User: The target is the Armadillo-like helical, pumilio domain-containing protein from Helianthus annuus.

Target sequence: MCCEFEFSLGNIKNGILLAQDAYGNYVVQYILELQIPLAVSKLTSQFKGNYVHLATQKFSSHVVEKCLAMLDAQIRSTIIRELISATQFEQLLQDPHANYVIQTALRVSKVHCFRYEFLLSNTGPYRYWYFCYRYRHQFLGFSLPVFPVPSSFL

Starting minibinder: MSKLLKEMLKVAKRAAKKSKGADEKQKQKILKETKKETKKVLKENSGSSSSEVALAILAIVAALRMVMGYSDDEVEEFVSDLLS

A model of the two together, with the target as the first chain:
Amino acid sequence: MCCEFEFSLGNIKNGILLAQDAYGNYVVQYILELQIPLAVSKLTSQFKGNYVHLATQKFSSHVVEKCLAMLDAQIRSTIIRELISATQFEQLLQDPHANYVIQTALRVSKVHCFRYEFLLSNTGPYRYWYFCYRYRHQFLGFSLPVFPVPSSFL
Amino acid sequence: MSKLLKEMLKVAKRAAKKSKGADEKQKQKILKETKKETKKVLKENSGSSSSEVALAILAIVAALRMVMGYSDDEVEEFVSDLLS
Repeated sequence: MCCEFEFSLGNIKNGILLAQDAYGNYVVQYILELQIPLAVSKLTSQFKGNYVHLATQKFSSHVVEKCLAMLDAQIRSTIIRELISATQFEQLLQDPHANYVIQTALRVSKVHCFRYEFLLSNTGPYRYWYFCYRYRHQFLGFSLPVFPVPSSFL
Repeated sequence: MSKLLKEMLKVAKRAAKKSKGADEKQKQKILKETKKETKKVLKENSGSSSSEVALAILAIVAALRMVMGYSDDEVEEFVSDLLS
């Protein structure tokens, strides 16, 4: 593809609406696969602050998973931070779409990165405990069966 | 979304529905029909910006590759014929 085509993609608008479309989400995923810098930058700037919404939707949840898989560690950290800081955090872990986004984030970022983000977010020990409990079976290969009891239960 | 992008996504939807369970002969027929529909949509929207055209072309390309499983060579030829 020529430079003029890549510059044209630097003006993408309505990326959030496109990501939620039954066929438009594949457009977004393809752009991410191509790693076109201007287009990726434009899309991720629109997604920032909206990852919780995108992760809970049927089609855009796949876009968020693609972002986690294809983009750099700073974008992954942004996604994780928005998810664990959400007011509806407990609902996200049960959500038919967002729970798979979180599992993908776990796979690509490891548990230690999540623990770090929980600490930085200052969301308290309850969210960390609930996260560890909810995904306790995903840690079979890492021997992480012990979950701290939040002090608020004592 | 632009009118052009909405129309192209409809072309992609129709092609994807036809391609379910299609054999190689049917997939080549679908590819030819889709190219014809794509050219028509682009012609009917000739006043669109380069940004709108680029995104619409990516919409059909993404569907051909990611939903219908056409090869990189088949998709590259498809695009080349559109722009010729």

Advisor: All structures and binding outcomes here are computer predictions, not measurements.

User: With the starting design as the reference, what do K43R and L83F do?

Advisor: They are predicted to impair binding, and the mutant cannot be placed reliably on the target. Neither original residue, in binder helices 2 and 4, has a steady target contact, so contacts don't explain this.

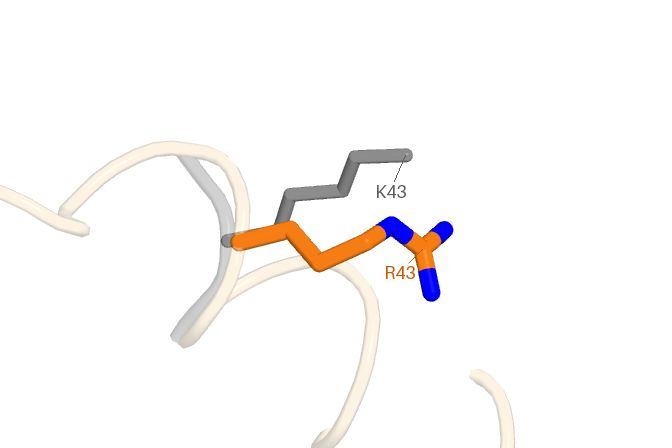
K43R, with the old side chain gray and the new orange; target residues, blue in close-ups, are too distant to appear here. In every panel, a dashed line is a polar contact in that particular model; the discussion ignores those that don't recur across predictions.

User: What about L4I, A54K and M66F?

Advisor: Predicted affinity decreases sharply, with no dependable binding arrangement. In reference helix 3, Ala54 lies against target Phe5 and Met66 against target Tyr26, Gln29 and Tyr30, while binder Leu4 has no steady partner. A long, charged lysine may fit poorly beside that phenylalanine.

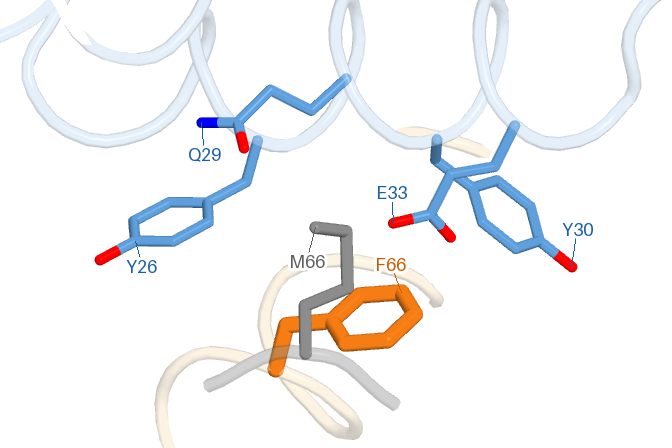
M66F beside target Tyr26, Gln29, Tyr30 and Glu33.

User: And S51Q with A54Y?

Advisor: The pair is predicted to impair binding severely, leaving the placement uncertain. Glutamine may disrupt binder Ser51's hydrogen bond to the backbone of target Ser8, and tyrosine may crowd target Phe5.

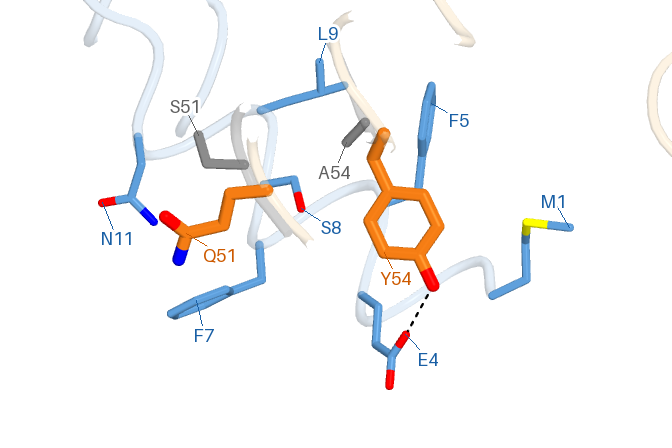
S51Q and A54Y near target Phe5, Ser8 and Leu9.

User: How do A54S and A62V fare?

Advisor: Predicted affinity decreases greatly, and no reliable complex emerges. Binder Ala54 meets target Phe5, and binder Ala62 meets target Tyr26 and Tyr30. These snug aromatic contacts may tolerate little added polarity or bulk.

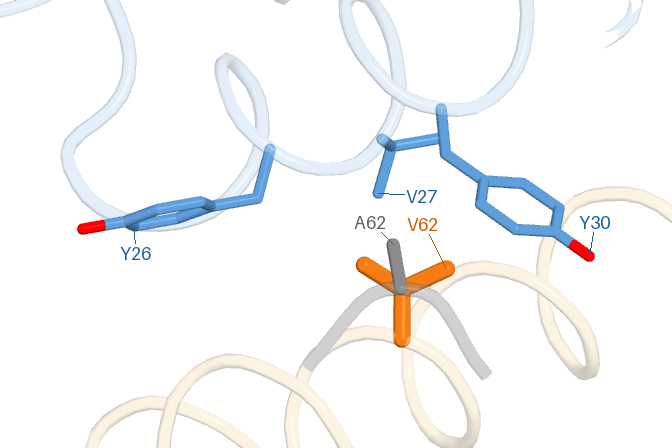
A62V with target Tyr26, Val27 and Tyr30.

User: What happens with S50A and V75I?

Advisor: This mutant is predicted to improve binding and becomes the reference. Binder position 50 gives up its hydrogen bond to target Ser8 and now only grazes it, while position 75 in helix 4 still has no steady contact. Elsewhere, binder Leu58 gains target Val27 and binder Arg65 gains target Tyr30. Helix 3 may settle better, though neither swap can be credited alone.

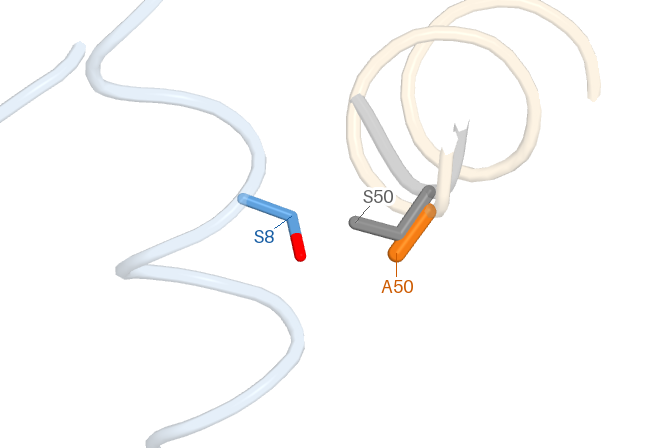
S50A next to target Ser8.

User: What of D23S, A63V and L83K?

Advisor: Predicted affinity increases, so all three join the reference. Binder Val63 reaches target Tyr23, which alanine did not, while binder positions 23, in a loop, and 83 stay out of steady contact. Target Val27 trades binder Leu58 for Ala59, and binder Val67 loses target Tyr23. Valine's extra nonpolar surface against the ring plausibly helps, but its effect is not isolated.

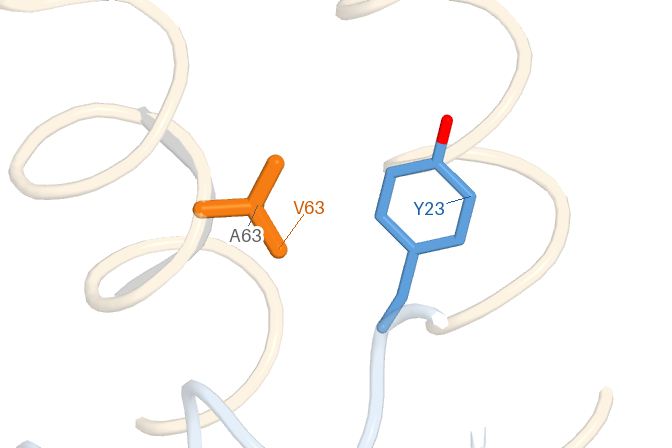
A63V beside target Tyr23.

User: How about V61A, A62L and V67T?

Advisor: These swaps are predicted to impair binding greatly, with no trustworthy placement. Reference Val61 and Ala62 touch target Tyr30, and its Val67 touches target Tyr26. Shrinking the first, enlarging the second and making the third polar could each spoil that fit.

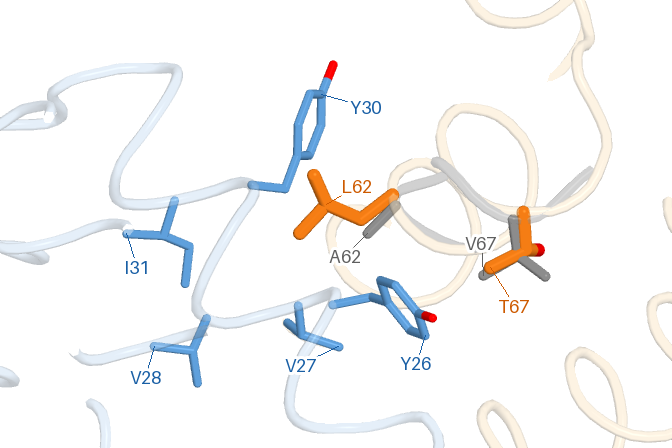
A62L and V67T laid onto the earlier design's pose, near target Tyr26, Val27 and Tyr30.

User: And L58I with A62V?

Advisor: A large decrease in predicted affinity follows, and the geometry is uncertain. Binder Leu58 nestles among target Phe5, Leu9, Tyr30 and Ile31, and binder Ala62 touches the same tyrosine. Both replacements branch close to the backbone, which may suit neither this patch nor the helix.

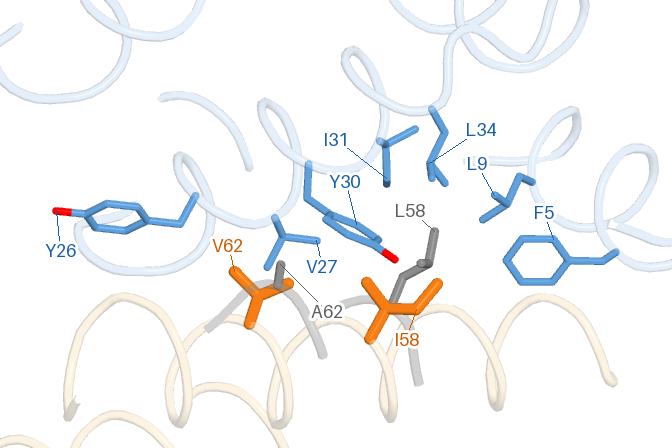
L58I and A62V among target Phe5, Leu9, Tyr26, Tyr30 and Ile31.

User: What do K13R, A15L and M66F do?

Advisor: They are predicted to impair binding. Binder Arg13 keeps target Tyr23, binder Leu15 finds no steady partner, and binder Phe66 adds target Glu33 to methionine's contacts. Despite gains elsewhere, binder Ala59, Ala62 and Val63 lose target Val27, Tyr30 and Tyr23, respectively. The rigid ring may unseat the middle of helix 3.

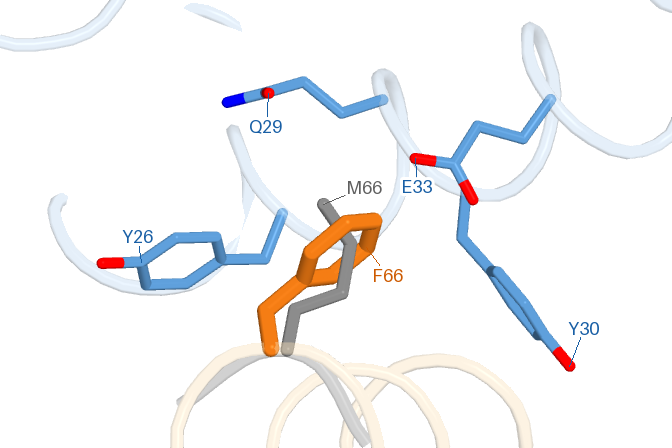
M66F with target Tyr26, Gln29, Tyr30 and Glu33.

User: What about A62F and V67A?

Advisor: Predicted affinity decreases steeply, without a reliable docking position. Phenylalanine probably needs more room than binder Ala62 has against target Tyr30, and trimming binder Val67 may weaken its contact with target Tyr26.

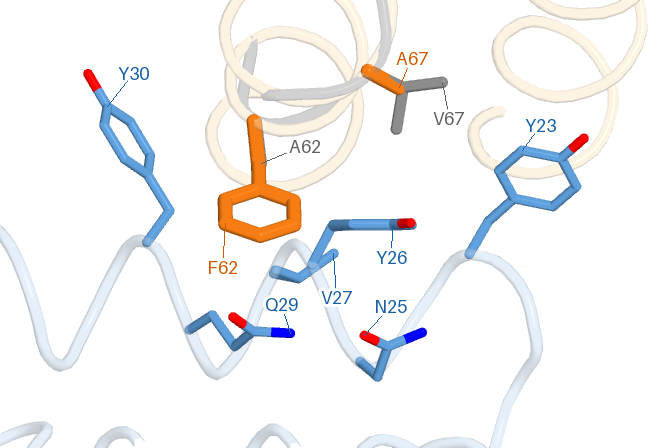
A62F and V67A laid onto the earlier design's pose, near target Tyr23, Tyr26 and Tyr30.

User: How do L9F and A16F fare in helix 1?

Advisor: They are predicted to impair binding strongly. Both original residues rest on target Tyr23. Binder Phe9 keeps it and adds target Leu18, Gly24 and Val27, but binder Phe16, Ala59 and Val63 lose their contacts. Bulk on helix 1 may come at the expense of helix 3's fit.

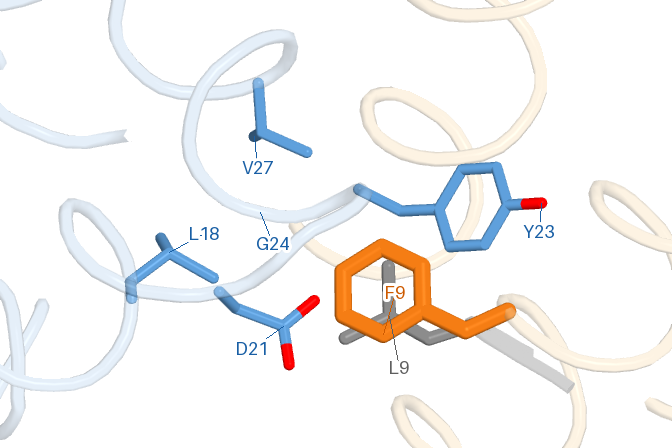
L9F near target Leu18, Tyr23, Gly24 and Val27.

User: And R65K with M66F?

Advisor: Predicted affinity decreases. Reference Arg65 lies against target Tyr30 and forms a salt bridge with target Glu33, whereas the shorter lysine, though still positive, keeps only the tyrosine. Binder Phe66 trades target Gln29 for Glu33, and target Val27 shifts from binder Ala59 to Leu58. The lost bridge may contribute.

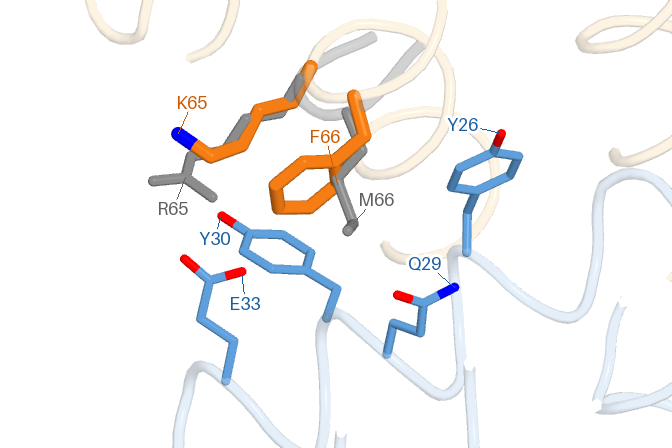
R65K and M66F beside target Tyr26, Gln29, Tyr30 and Glu33.

User: What happens with L55V and R65N?

Advisor: This mutant is predicted to impair binding severely. Binder Leu55 spans target Leu9 and Ile12, but valine reaches only the latter. Neutral Asn65 on the binder retains target Tyr30 without the bridge to target Glu33. Both positions seem to need reach.

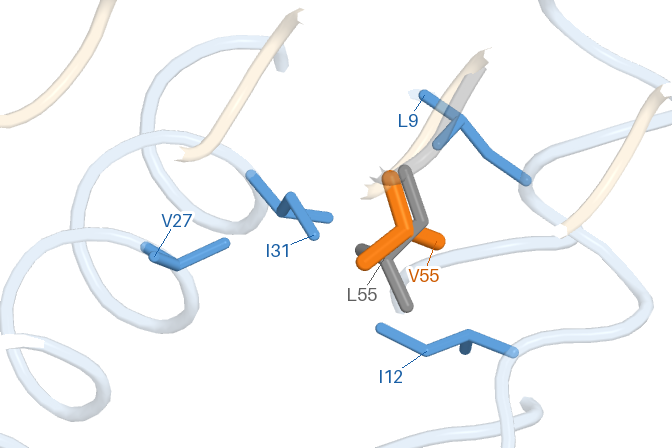
L55V with target Leu9, Ile12, Val27 and Ile31.

User: What of V63A, V67I and D73E?

Advisor: There is a large decrease in predicted affinity. Binder position 63 loses target Tyr23, and binder Ala59 loses target Val27. Binder Ile67 adds target Tyr23 to Tyr26, apparently without compensating, while binder position 73 has no steady contact either way. This supports a role for binder Val63 without proving it.

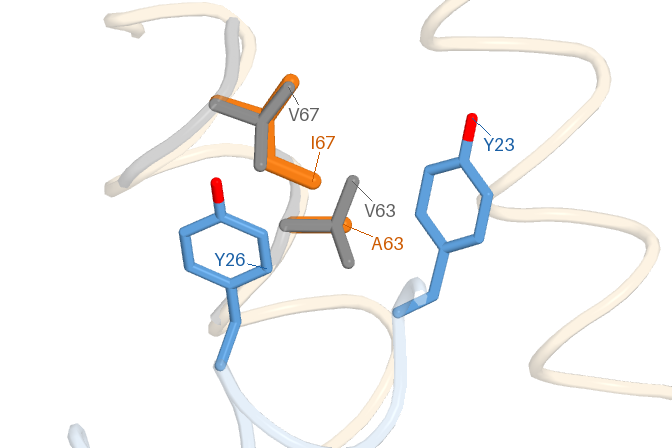
V63A and V67I near target Tyr23 and Tyr26.

User: How about K13R, L58E and V61I?

Advisor: Together they are predicted to impair binding greatly, and the placement becomes unreliable. The swaps at binder Lys13 and Val61, which touch target Tyr23 and Tyr30 respectively, are conservative. The likelier problem is burying a charge in the hydrophobic patch that holds binder Leu58.

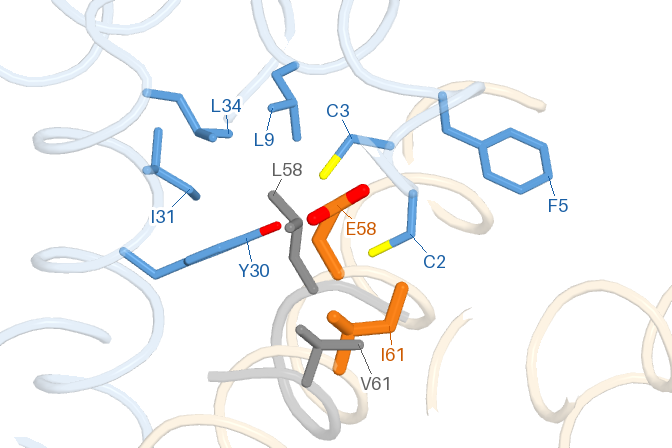
L58E and V61I among target Phe5, Leu9, Tyr30 and Ile31.

User: And L9E with A50E?

Advisor: Predicted affinity decreases sharply. Binder position 9 exchanges its contact with target Tyr23 for a place near target Asp21, where like charges probably repel, and binder position 50 stops grazing target Ser8. The binder shifts, costing it the Ser51 hydrogen bond and some packing by its Ala16 and Leu55.

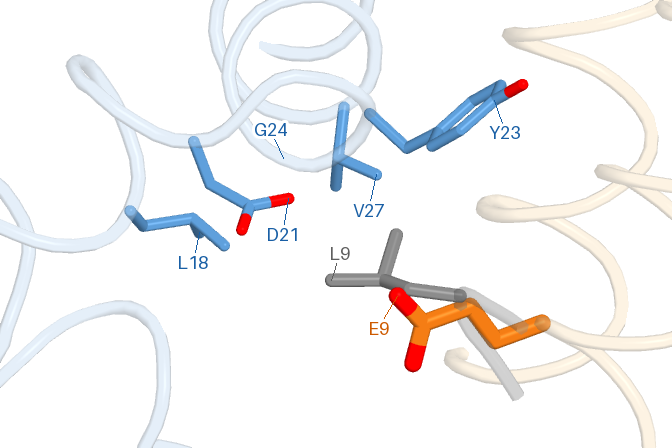
L9E near target Leu18, Asp21 and Tyr23.

User: What do K13Q, S51P and A62L do?

Advisor: They are predicted to impair binding heavily. The binder sits differently, its positions 13 and 62 leaving target Tyr23 and Tyr30 for target Phe89 and Ser109. Proline lacks binder Ser51's hydrogen bond, and leucine may be too large for the original site.

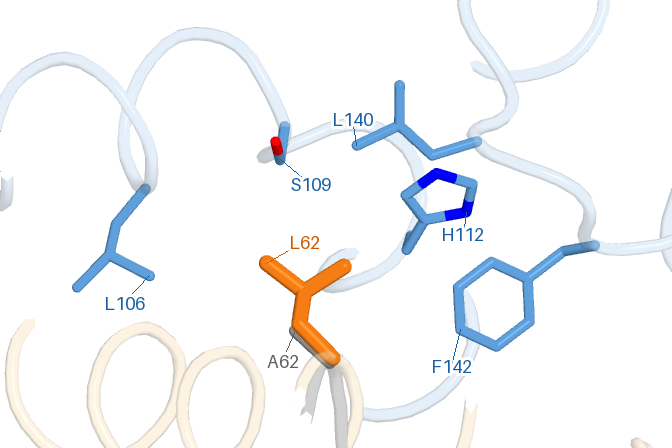
A62L near target Leu106, Ser109 and His112, with the old binder laid onto the new pose.

User: What about A59S, V61T and R65M?

Advisor: Predicted affinity decreases greatly. In a changed arrangement, binder Ser59 only brushes target Val27, Tyr30 and Ile31, binder Thr61 moves from target Tyr30 to Leu9, and binder Met65 leaves target Tyr30 and Glu33 for target Ile12 and Lys13. Adding hydroxyls to a nonpolar face while removing the salt bridge may undo the original fit.

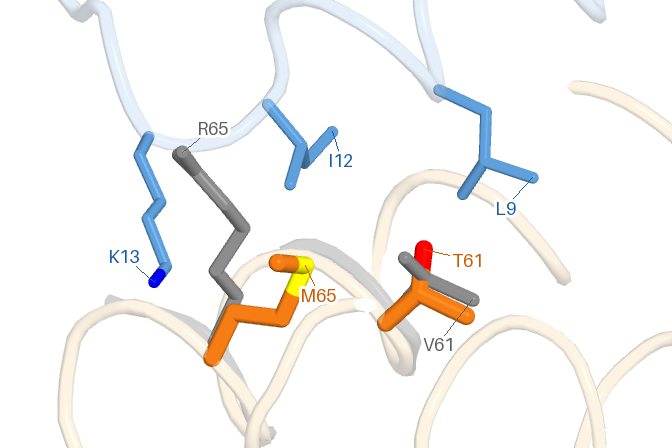
V61T and R65M near target Leu9, Ile12 and Lys13, with the old binder laid onto the new pose.

User: And A16S with V61L?

Advisor: Predicted binding is essentially unchanged, and the reference stays. Binder positions 16 and 61 now only skim target Tyr23 and Tyr30, respectively, and binder Arg65 loses its salt bridge. The contacts don't explain this tolerance, which suggests the bridge is not essential.

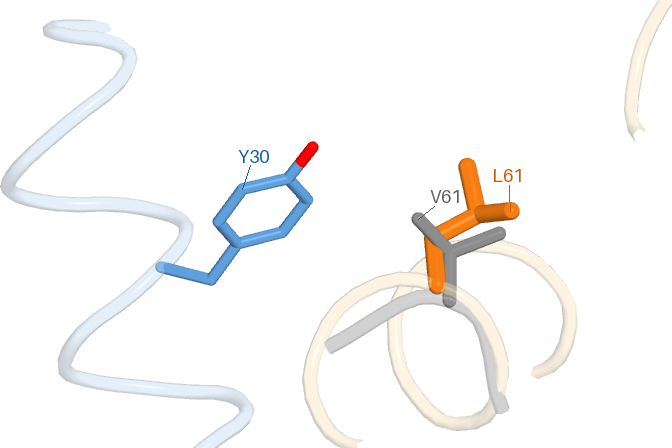
V61L beside target Tyr30.

User: Which design is best overall?

Advisor: It carries D23S, S50A, A63V, V75I and L83K. Its predicted binding is far better than the starting design's, and its interface is modelled with confidence.

Final sequence: MSKLLKEMLKVAKRAAKKSKGASEKQKQKILKETKKETKKVLKENSGSSASEVALAILAIVAVLRMVMGYSDDEIEEFVSDLKS

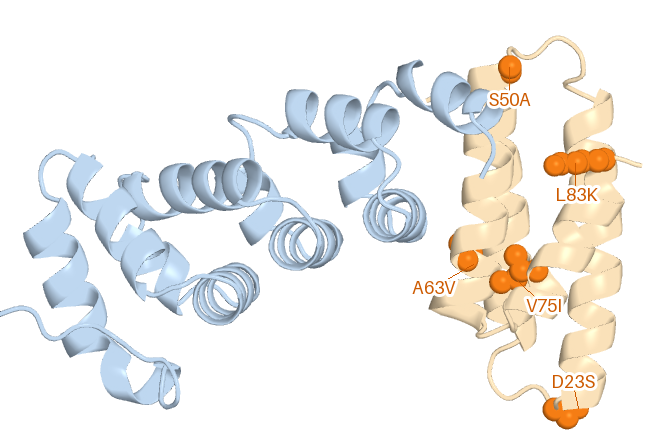
The final complex, with the target pale blue, the binder pale orange and side chains that differ from the start as orange spheres.

User: What does this target want from a binder?

Advisor: The predictions favor a closely fitting, mostly nonpolar helix 3. Binder Ala54, Leu55 and Leu58 cover the patch around target Phe5, Leu9, Ile12 and Ile31, and binder Ala59 meets target Val27. Binder Val61, Ala62, Met66 and Val67 cover target Tyr26 and Tyr30, while binder Val63 joins Leu9, Lys13 and Ala16 of helix 1 around target Tyr23. Polar support comes from binder Ser51, bonded to the backbone of target Ser8, and binder Arg65, beside target Tyr30 and Glu33.

Because the swaps come in groups, rules for single positions are inferences. On the binder, the predictions favor alanine at 54 and 62, leucine at 55 and 58, valine at 63, arginine at 65 and flexible methionine at 66. They argue against negative charge at 9 or 58 and aromatic bulk at 9, 16, 54, 62 or 66, even where a larger side chain gains contacts of its own.